Designing a binder to the EIIA component of the chitobiose PTS system

This site asks a binder to cover oily side chains without stranding the charged ones beside them. The target is the N,N'-diacetylchitobiose-specific EIIA component of the PTS system, and its helical surface mixes methionines and branched hydrocarbons with acids and bases. None of these binders has been made or assayed, so all structures and outcomes are computed.

Target sequence: MAGLAQELERIMEQETVVMDIICNAGEARSLCFEALALARKSEFDNAQASLKQAKECLNRAHLTQTQLIEADQGEGKVPMTLVMVHAQDHLMTTILAHELATEMVELHQKLAEK

The first baseline, a helical minibinder of 75 residues: SERAARRLLAMVQRALPARRRGAKVMGEPEKQPPYTDFRDMMRILRRLIRLAQDPEVRRIYEQALADVEEVAREV

Co-folded model of the target and the binder:
């Protein structure tokens, strides 16, 4: 009985890690698109602030991912579920979106400086 | 644990667009691109609710689910 309660708690903790990644990636993605909208209005300081906030979200998700990998120590104790794969996909695509949004904001700034 | 559930609720609420910036949503909901994965969030929360042993933990996850469901209907 005690072993089942411990296993349930481990499963719930893993779901929380997956949610951490999904939430931080989703917030970062929203902030990236907010930065682009701000850049279109020539509000470049606000656009850069949004990109910085997005980067902080991505850093948190990446730290959570790294901590999960290190806790597993290559032993395969952390099961790779479809939801975890989905969360990793969201993180990676959002990292790319952040890189592209950063370039696009800089382009808007250069155009406005002409 | 109840502390972990509270952290997750806060994280979910920070991740939900528009509602936290709701001063601009007085008569028209902010239209957001579908970049937030509400379906995965809801699936995880429903599983956490089913697995929760502590009623307070379950209530916290139910609040998070309600928040996500409300935003998902607006999008």
């Amino acid at each position: 009985m005690a072993g089942l309660a411990q296993e349930l708690e481990r499963i719930m903790e893993q779901e929380t890690v997956v949610m951490d990644i999904i939430c931080n990636a989703g917030e970062a993605r929203s902030l990236c698109f907010e930065a682009l909208a701000l850049a279109r209005k020539s509000e470049f300081d606000n656009a850069q602030a949004s990109l910085k906030q997005a980067k902080e979200c991505l850093n948190r998700a990446h730290l959570t991912q790294t901590q999960l990998i290190e806790a597993d120590q290559g032993e395969g104790k952390v099961p790779m579920t479809l939801v975890m794969v989905h969360a990793q996909d969201h993180l990676m695509t959002t990292i790319l979106a952040h890189e592209l949004a950063t370039e696009m904001v800089e382009l808007h700034q250069k155009l406005a400086e002409k | 644990s109840e502390r972990a559930a509270r952290r997750l609720l806060a994280m979910v609420q920070r991740a939900l667009p528009a509602r936290r910036r709701g001063a601009k949503v007085m008569g028209e909901p902010e239209k957001q691109p579908p970049y937030t994965d509400f379906r995965d969030m809801m699936r995880i929360l429903r599983r956490l609710i089913r697995l929760a042993q502590d009623p307070e933990v379950r209530r916290i996850y139910e609040q998070a689910l309600a928040d996500v469901e409300e935003v998902a209907r607006e999008v």

Substitutions are always in the binder, and each variant is compared with the baseline, the best design so far.

What does L to H at position 51 do, on the binder's second helix?

Result: Predicted binding is reduced. Histidine still lies against target M12, but a polar ring is probably a poorer partner for methionine than leucine is. Farther away, binder D37 loses its hydrogen bond to target H90.

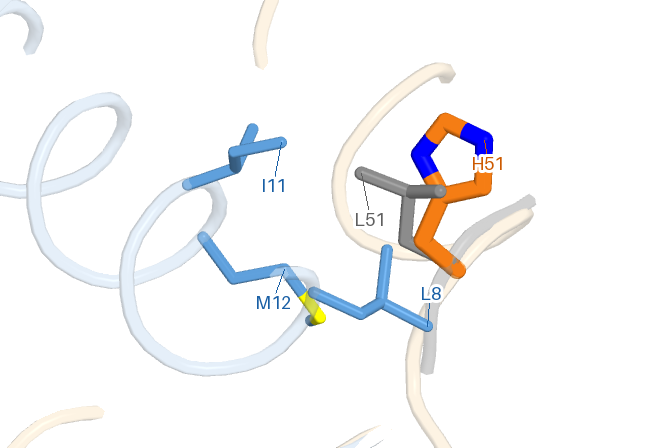
L to H at position 51 near target L8, I11 and M12, with the old side chain gray, the new orange and the target blue. These views use one predicted model apiece and draw its polar contacts as dashes; the discussion ignores those that don't recur across predictions.

How does V to A at position 12 fare, in the first helix?

Result: The variant badly underperforms in silico. Valine rests on target M19, whereas with alanine no reliable complex emerges. Removing two methyl groups may leave that methionine poorly covered.

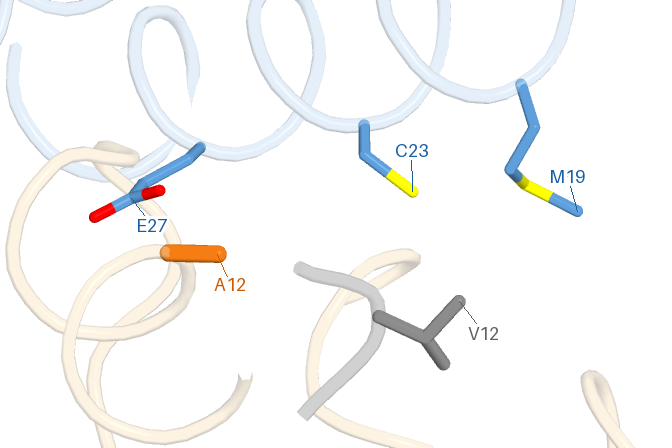
V to A at position 12, overlaid on the baseline pose, with target M19, C23 and E27.

What about Y to N at position 35, I to A at 44 and L to M at 45?

Result: Predicted binding falls sharply, and the binder's placement becomes uncertain. In the baseline, Y35 lies against target R29 and F33, I44 against target E15, V18, M19 and V83, and L45 against target M19. Lost nonpolar surface is a plausible cause, though no single substitution can be blamed.

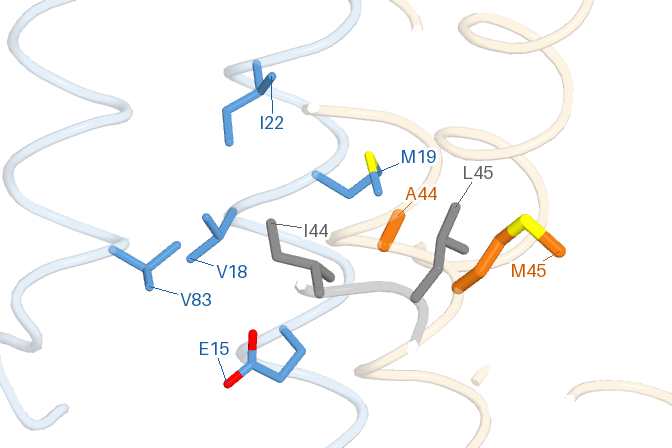
I to A at position 44 and L to M at 45, overlaid on the baseline pose, with target E15, V18, M19 and V83.

What happens with L to F at position 48?

Result: This variant underperforms in silico. Phenylalanine keeps leucine's partners, target M12 and E15, but binder L8 slips off target T16. The rigid ring may alter how the helices sit.

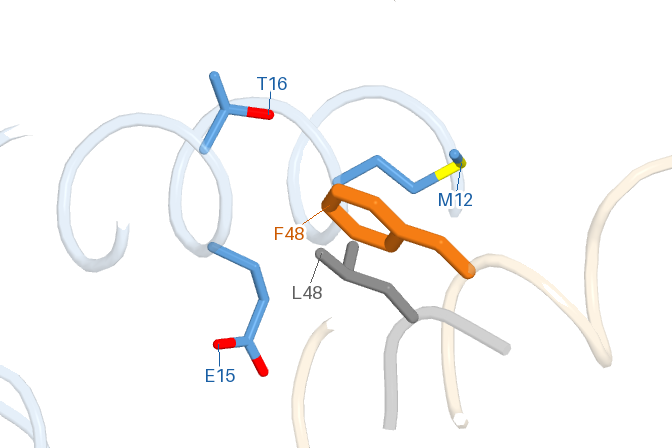
L to F at position 48, with target M12, E15 and T16.

How do Y to Q at position 35, M to D at 41 and I to Y at 44 act together?

Result: Predicted binding is greatly reduced, with no dependable docking. Binder M41 and I44 both meet target M19 in the baseline, so this puts a charge and a bulky ring beside an oily residue. Either could be costly, as could losing the tyrosine against target F33.

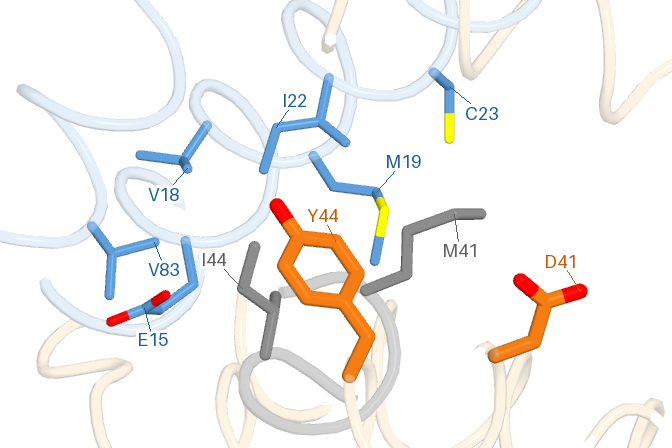
I to Y at position 44 and M to D at 41, overlaid on the baseline pose, with target V18, M19 and I22.

And Y to E at position 35, L to F at 45 and R to D at 47?

Result: The variant falls far behind in silico and has no trustworthy pose. Binder R47 forms a salt bridge with target E15, so aspartate would turn attraction into repulsion. The other substitutions also disturb contacts, with target F33 and M19, leaving the cause unresolved.

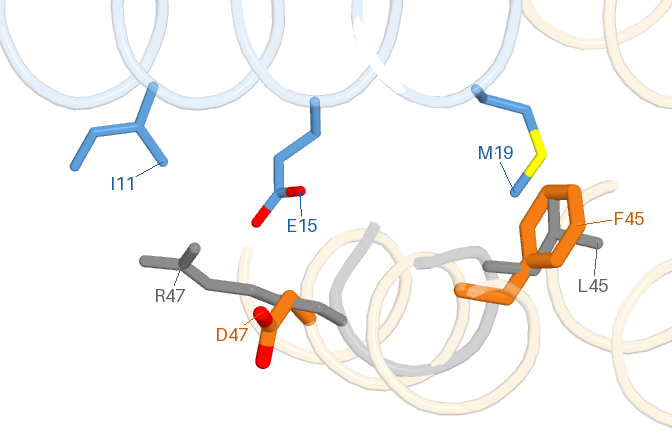
R to D at position 47 and L to F at 45, with target I11, E15 and M19.

What follows from Y to A at position 35, L to M at 45 and A to V at 52?

Result: Predicted binding drops steeply, and no clear arrangement is found. Alanine removes the ring lying against target R29 and F33, while binder A52, in a loop, only grazes target M12 to begin with. Every variant at position 35 also changes a residue touching target M19, so the tyrosine's own worth is unknown.

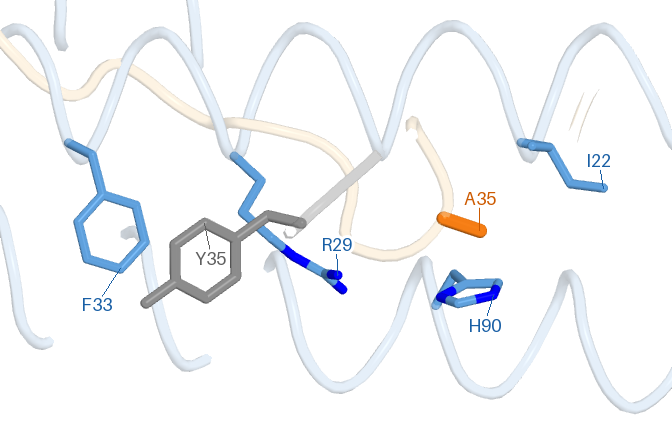
Y to A at position 35, overlaid on the baseline pose, with target R29 and F33.

What is the effect of L to F at position 8 with M to F at 11?

Result: The pair heavily underperforms in silico, leaving the pose in doubt. Binder L8 fits against target T16 and M19, and binder M11 against target D20 and C23. Two stiff rings may not fit where these more adaptable chains do.

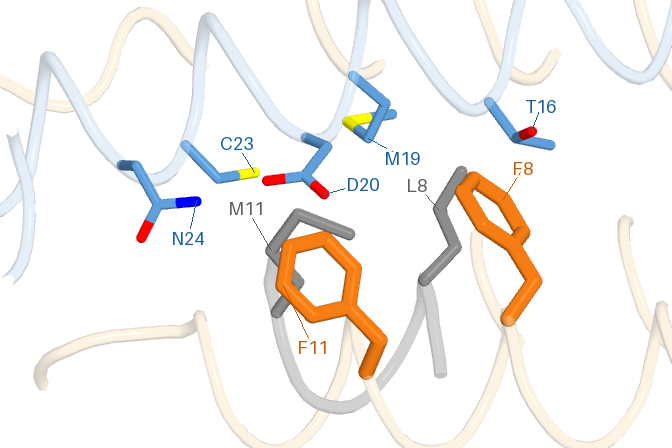
L to F at position 8 and M to F at 11, with target T16, M19, D20 and C23.

How about P to L at position 34 with Y to M at 61?

Result: Predicted binding is improved, and this becomes the baseline. Neither new residue does much directly: L34 brushes target S30, where proline has no steady partner, and M61 brushes target M12, as tyrosine does. But the binder shifts, bringing its M11 onto target M19, its A18 onto target L31 and its R19 into a hydrogen bond with the backbone of target I22. Replacing proline may free the backbone to settle differently.

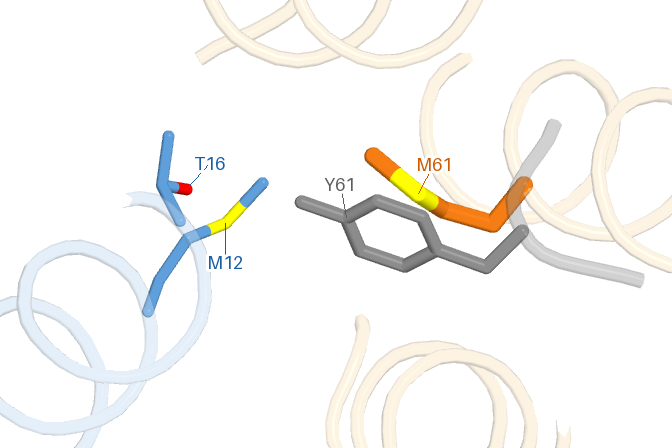
Y to M at position 61, with target M12 and T16.

What does Q to R at position 53 do, in a loop?

Result: Predicted binding is much reduced. Glutamine rests on target L8, which arginine scarcely reaches, and distant contacts with target S30, L31 and E34 disappear. A charge may suit this oily neighbor poorly, although the local change does not explain the distant losses.

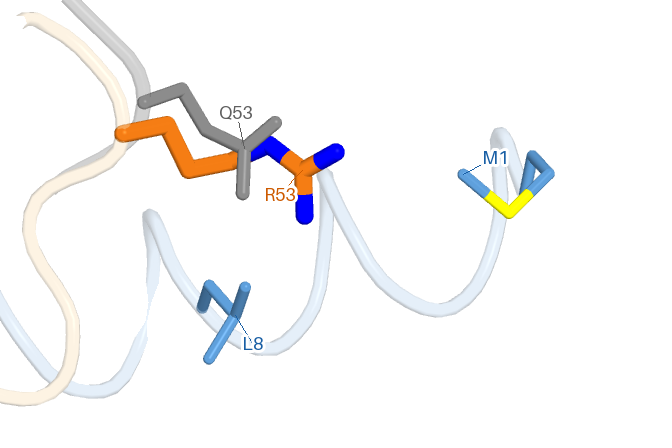
Q to R at position 53, with target M1 and L8.

How does I to F at position 44 fare?

Result: It underperforms by a wide margin in silico. The ring keeps target E15 and M19 but loses V18, while binder L8 leaves target T16 and binder V12 leaves target M19. Together with the alanine and tyrosine variants, this suggests a space suited to isoleucine's size and shape.

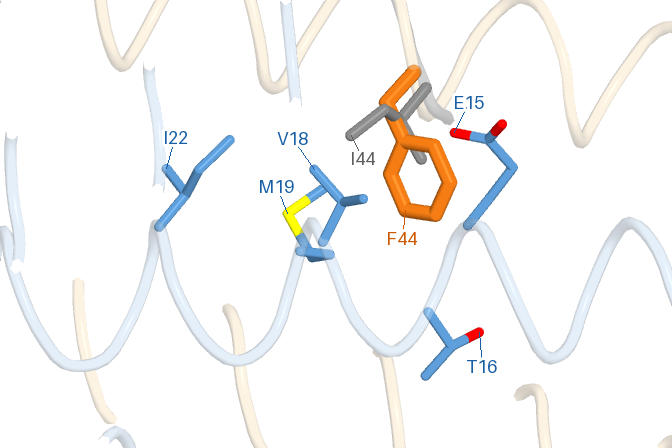
I to F at position 44, with target E15, V18, M19 and I22.

What comes of R to E at position 14, M to V at 26 and D to W at 37?

Result: Predicted binding declines severely, and the complex cannot be placed reliably. Glutamate might ease the repulsion between binder R14 and target R60. However, valine shortens the side chain lying on target S30 and F33, and tryptophan removes the carboxylate that hydrogen bonds to target H90. The effects cannot be separated.

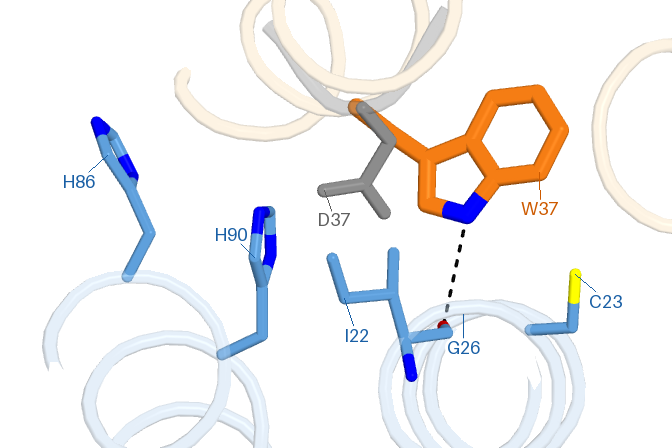
D to W at position 37, with target I22, H86 and H90.

What about V to I at position 12 with E to G at 30?

Result: The variant strongly underperforms in silico. Isoleucine still meets target M19, but glycine loses glutamate's contact with target F33 and its backbone hydrogen bond to target R29. Glycine may loosen the helix, though the larger isoleucine could also contribute.

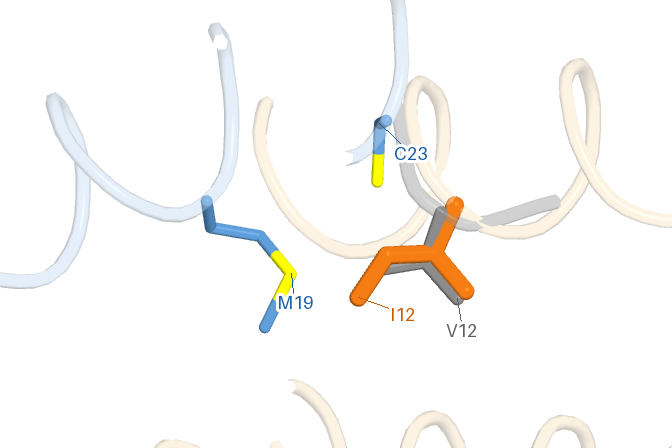
V to I at position 12, with target M19 and C23.

How do R to H at position 19, V to Y at 25 and D to N at 40 combine?

Result: They outperform the baseline in silico, and all are carried forward. Binder H19 stays on target G26 and trades arginine's hydrogen bond to target I22 for one to target S30. Binder Y25 keeps target A37, exchanges target F33 for E34 and hydrogen bonds to target K41. Neutral N40 settles against target I22, which aspartate only grazes. Each plausibly suits its surroundings, but the credit is shared.

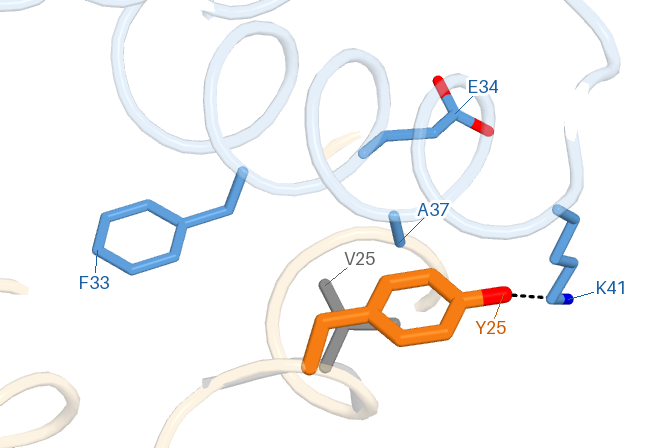
V to Y at position 25, with target F33, E34, A37 and K41.

What happens with A to P at position 18, R to K at 21 and L to Y at 45?

Result: Predicted binding is far lower, with no convincing pose. Proline may distort the helix where binder A18 meets target L31, and tyrosine may crowd target M19. Lysine keeps the charge of binder R21 but may pair differently with target E34.

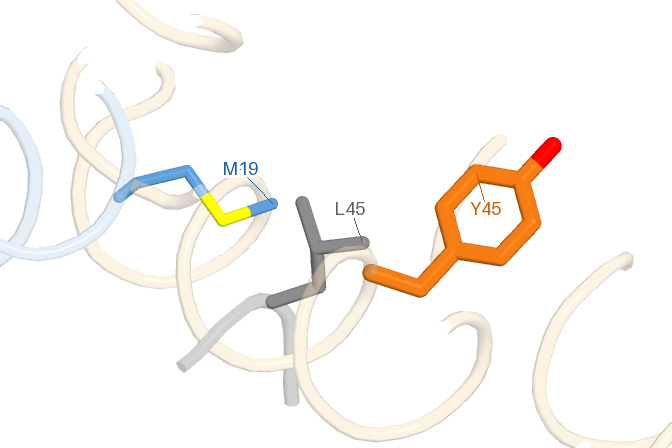
L to Y at position 45, overlaid on the baseline pose, with target M19.

And R to Y at position 21 with E to Y at 30?

Result: This variant trails far behind in silico. Binder Y30 preserves the contacts with target R29 and F33, while Y21 touches target E34 but cannot form arginine's salt bridge. The bridge from binder R14 to target E27 and the hydrogen bond from binder H19 to target S30 also vanish, suggesting that lost polar pairing matters.

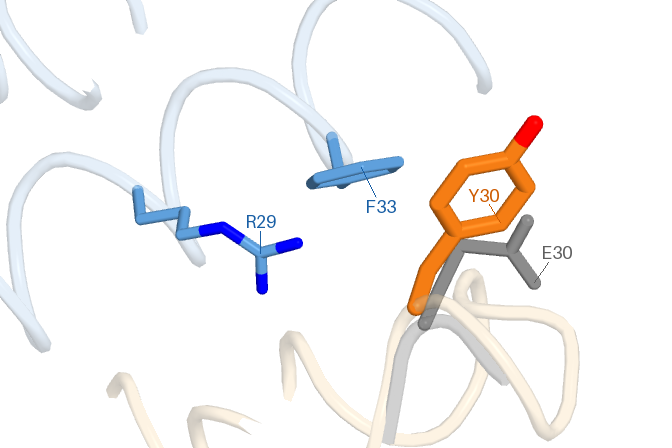
E to Y at position 30, with target R29 and F33.

What does D to H at position 37 do?

Result: Predicted binding is reduced. Histidine keeps target I22 and reaches G26, but gives up aspartate's hydrogen bond to target H90. A small carboxylate seems the better partner there, and a new bond from binder N40 to target H86 does not compensate.

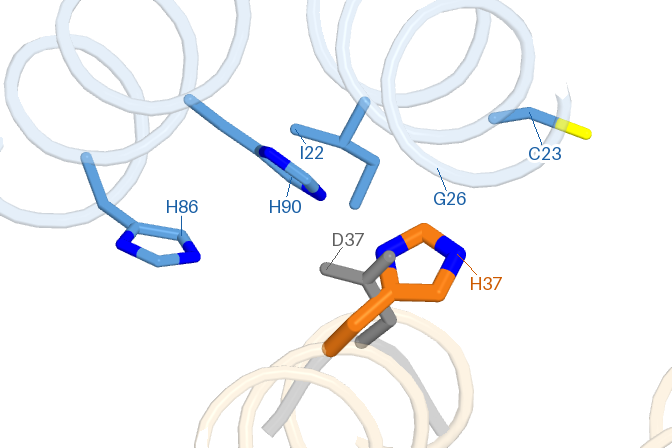
D to H at position 37, with target I22, G26, H86 and H90.

What about M to S at position 26, P to F at 33 and D to H at 37?

Result: The variant underperforms severely in silico, without a credible pose. The loss exceeds that from histidine alone, so shrinking the residue on target S30 and F33, or replacing the proline against target R29, probably adds to it.

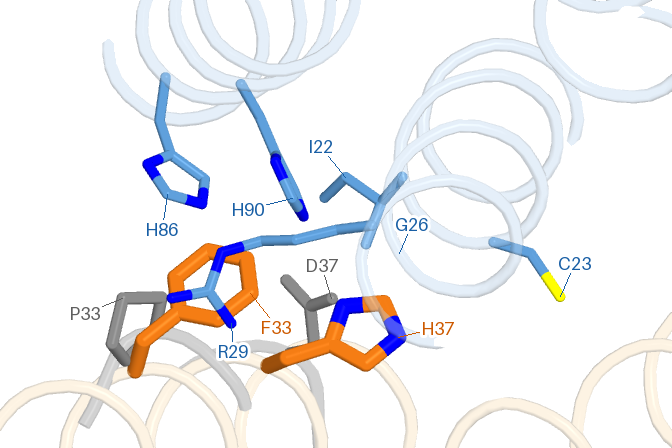
D to H at position 37 and P to F at 33, overlaid on the baseline pose, with target I22, R29 and H90.

How does M to Y at position 61 fare, in the third helix?

Result: Predicted binding is improved, and the substitution is kept. Methionine has no steady target partner here, and the restored tyrosine only skims target M12 and T16, so the contacts explain little. The outcome hints that the earlier paired gain came from leucine at position 34.

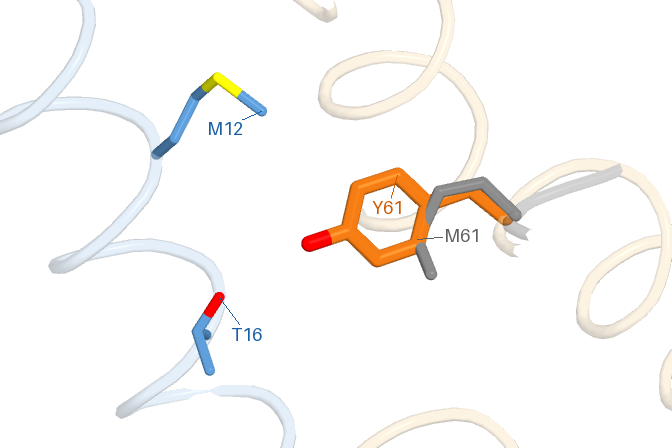
M to Y at position 61, with target M12 and T16.

The best design carries L34, H19, Y25 and N40. It far outperforms the start in silico, and its interface is modelled with confidence.

Final sequence: SERAARRLLAMVQRALPAHRRGAKYMGEPEKQPLYTDFRNMMRILRRLIRLAQDPEVRRIYEQALADVEEVAREV

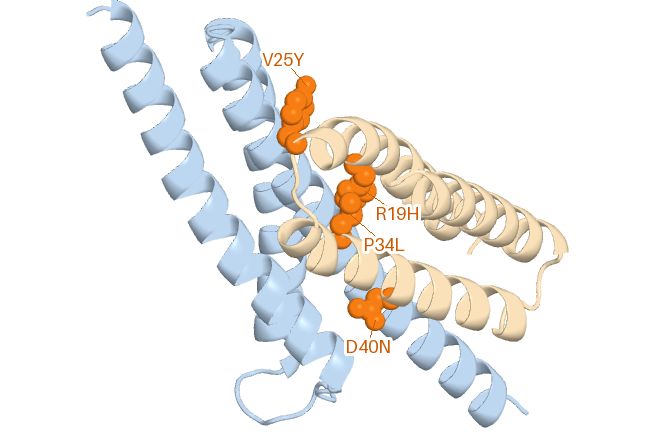
The final complex, with the target pale blue, the binder pale orange and side chains that differ from the start as orange spheres.

What, then, does this target want? The predictions favor aliphatic side chains at binder positions 8, 11, 41, 44 and 45 around target M19, and leucines at 48 and 51 over target M12. Around that core they favor matched polar partners: binder R43 and R47 for target E15, binder R14 for target E27, binder R21 for target E34, binder H19 for target S30 and binder D37 for target H90. Binder M26 and E30 cover target F33, binder Y25 reaches target A37, and neutral binder N40 sits on target I22, though these are tested only in combinations.

The predictions also favor keeping binder V12, Q53 and Y61. They argue against phenylalanine at 44 or 48 and histidine at 37 or 51, and, less directly, against charges near target M19 or breaking the salt bridges around the core.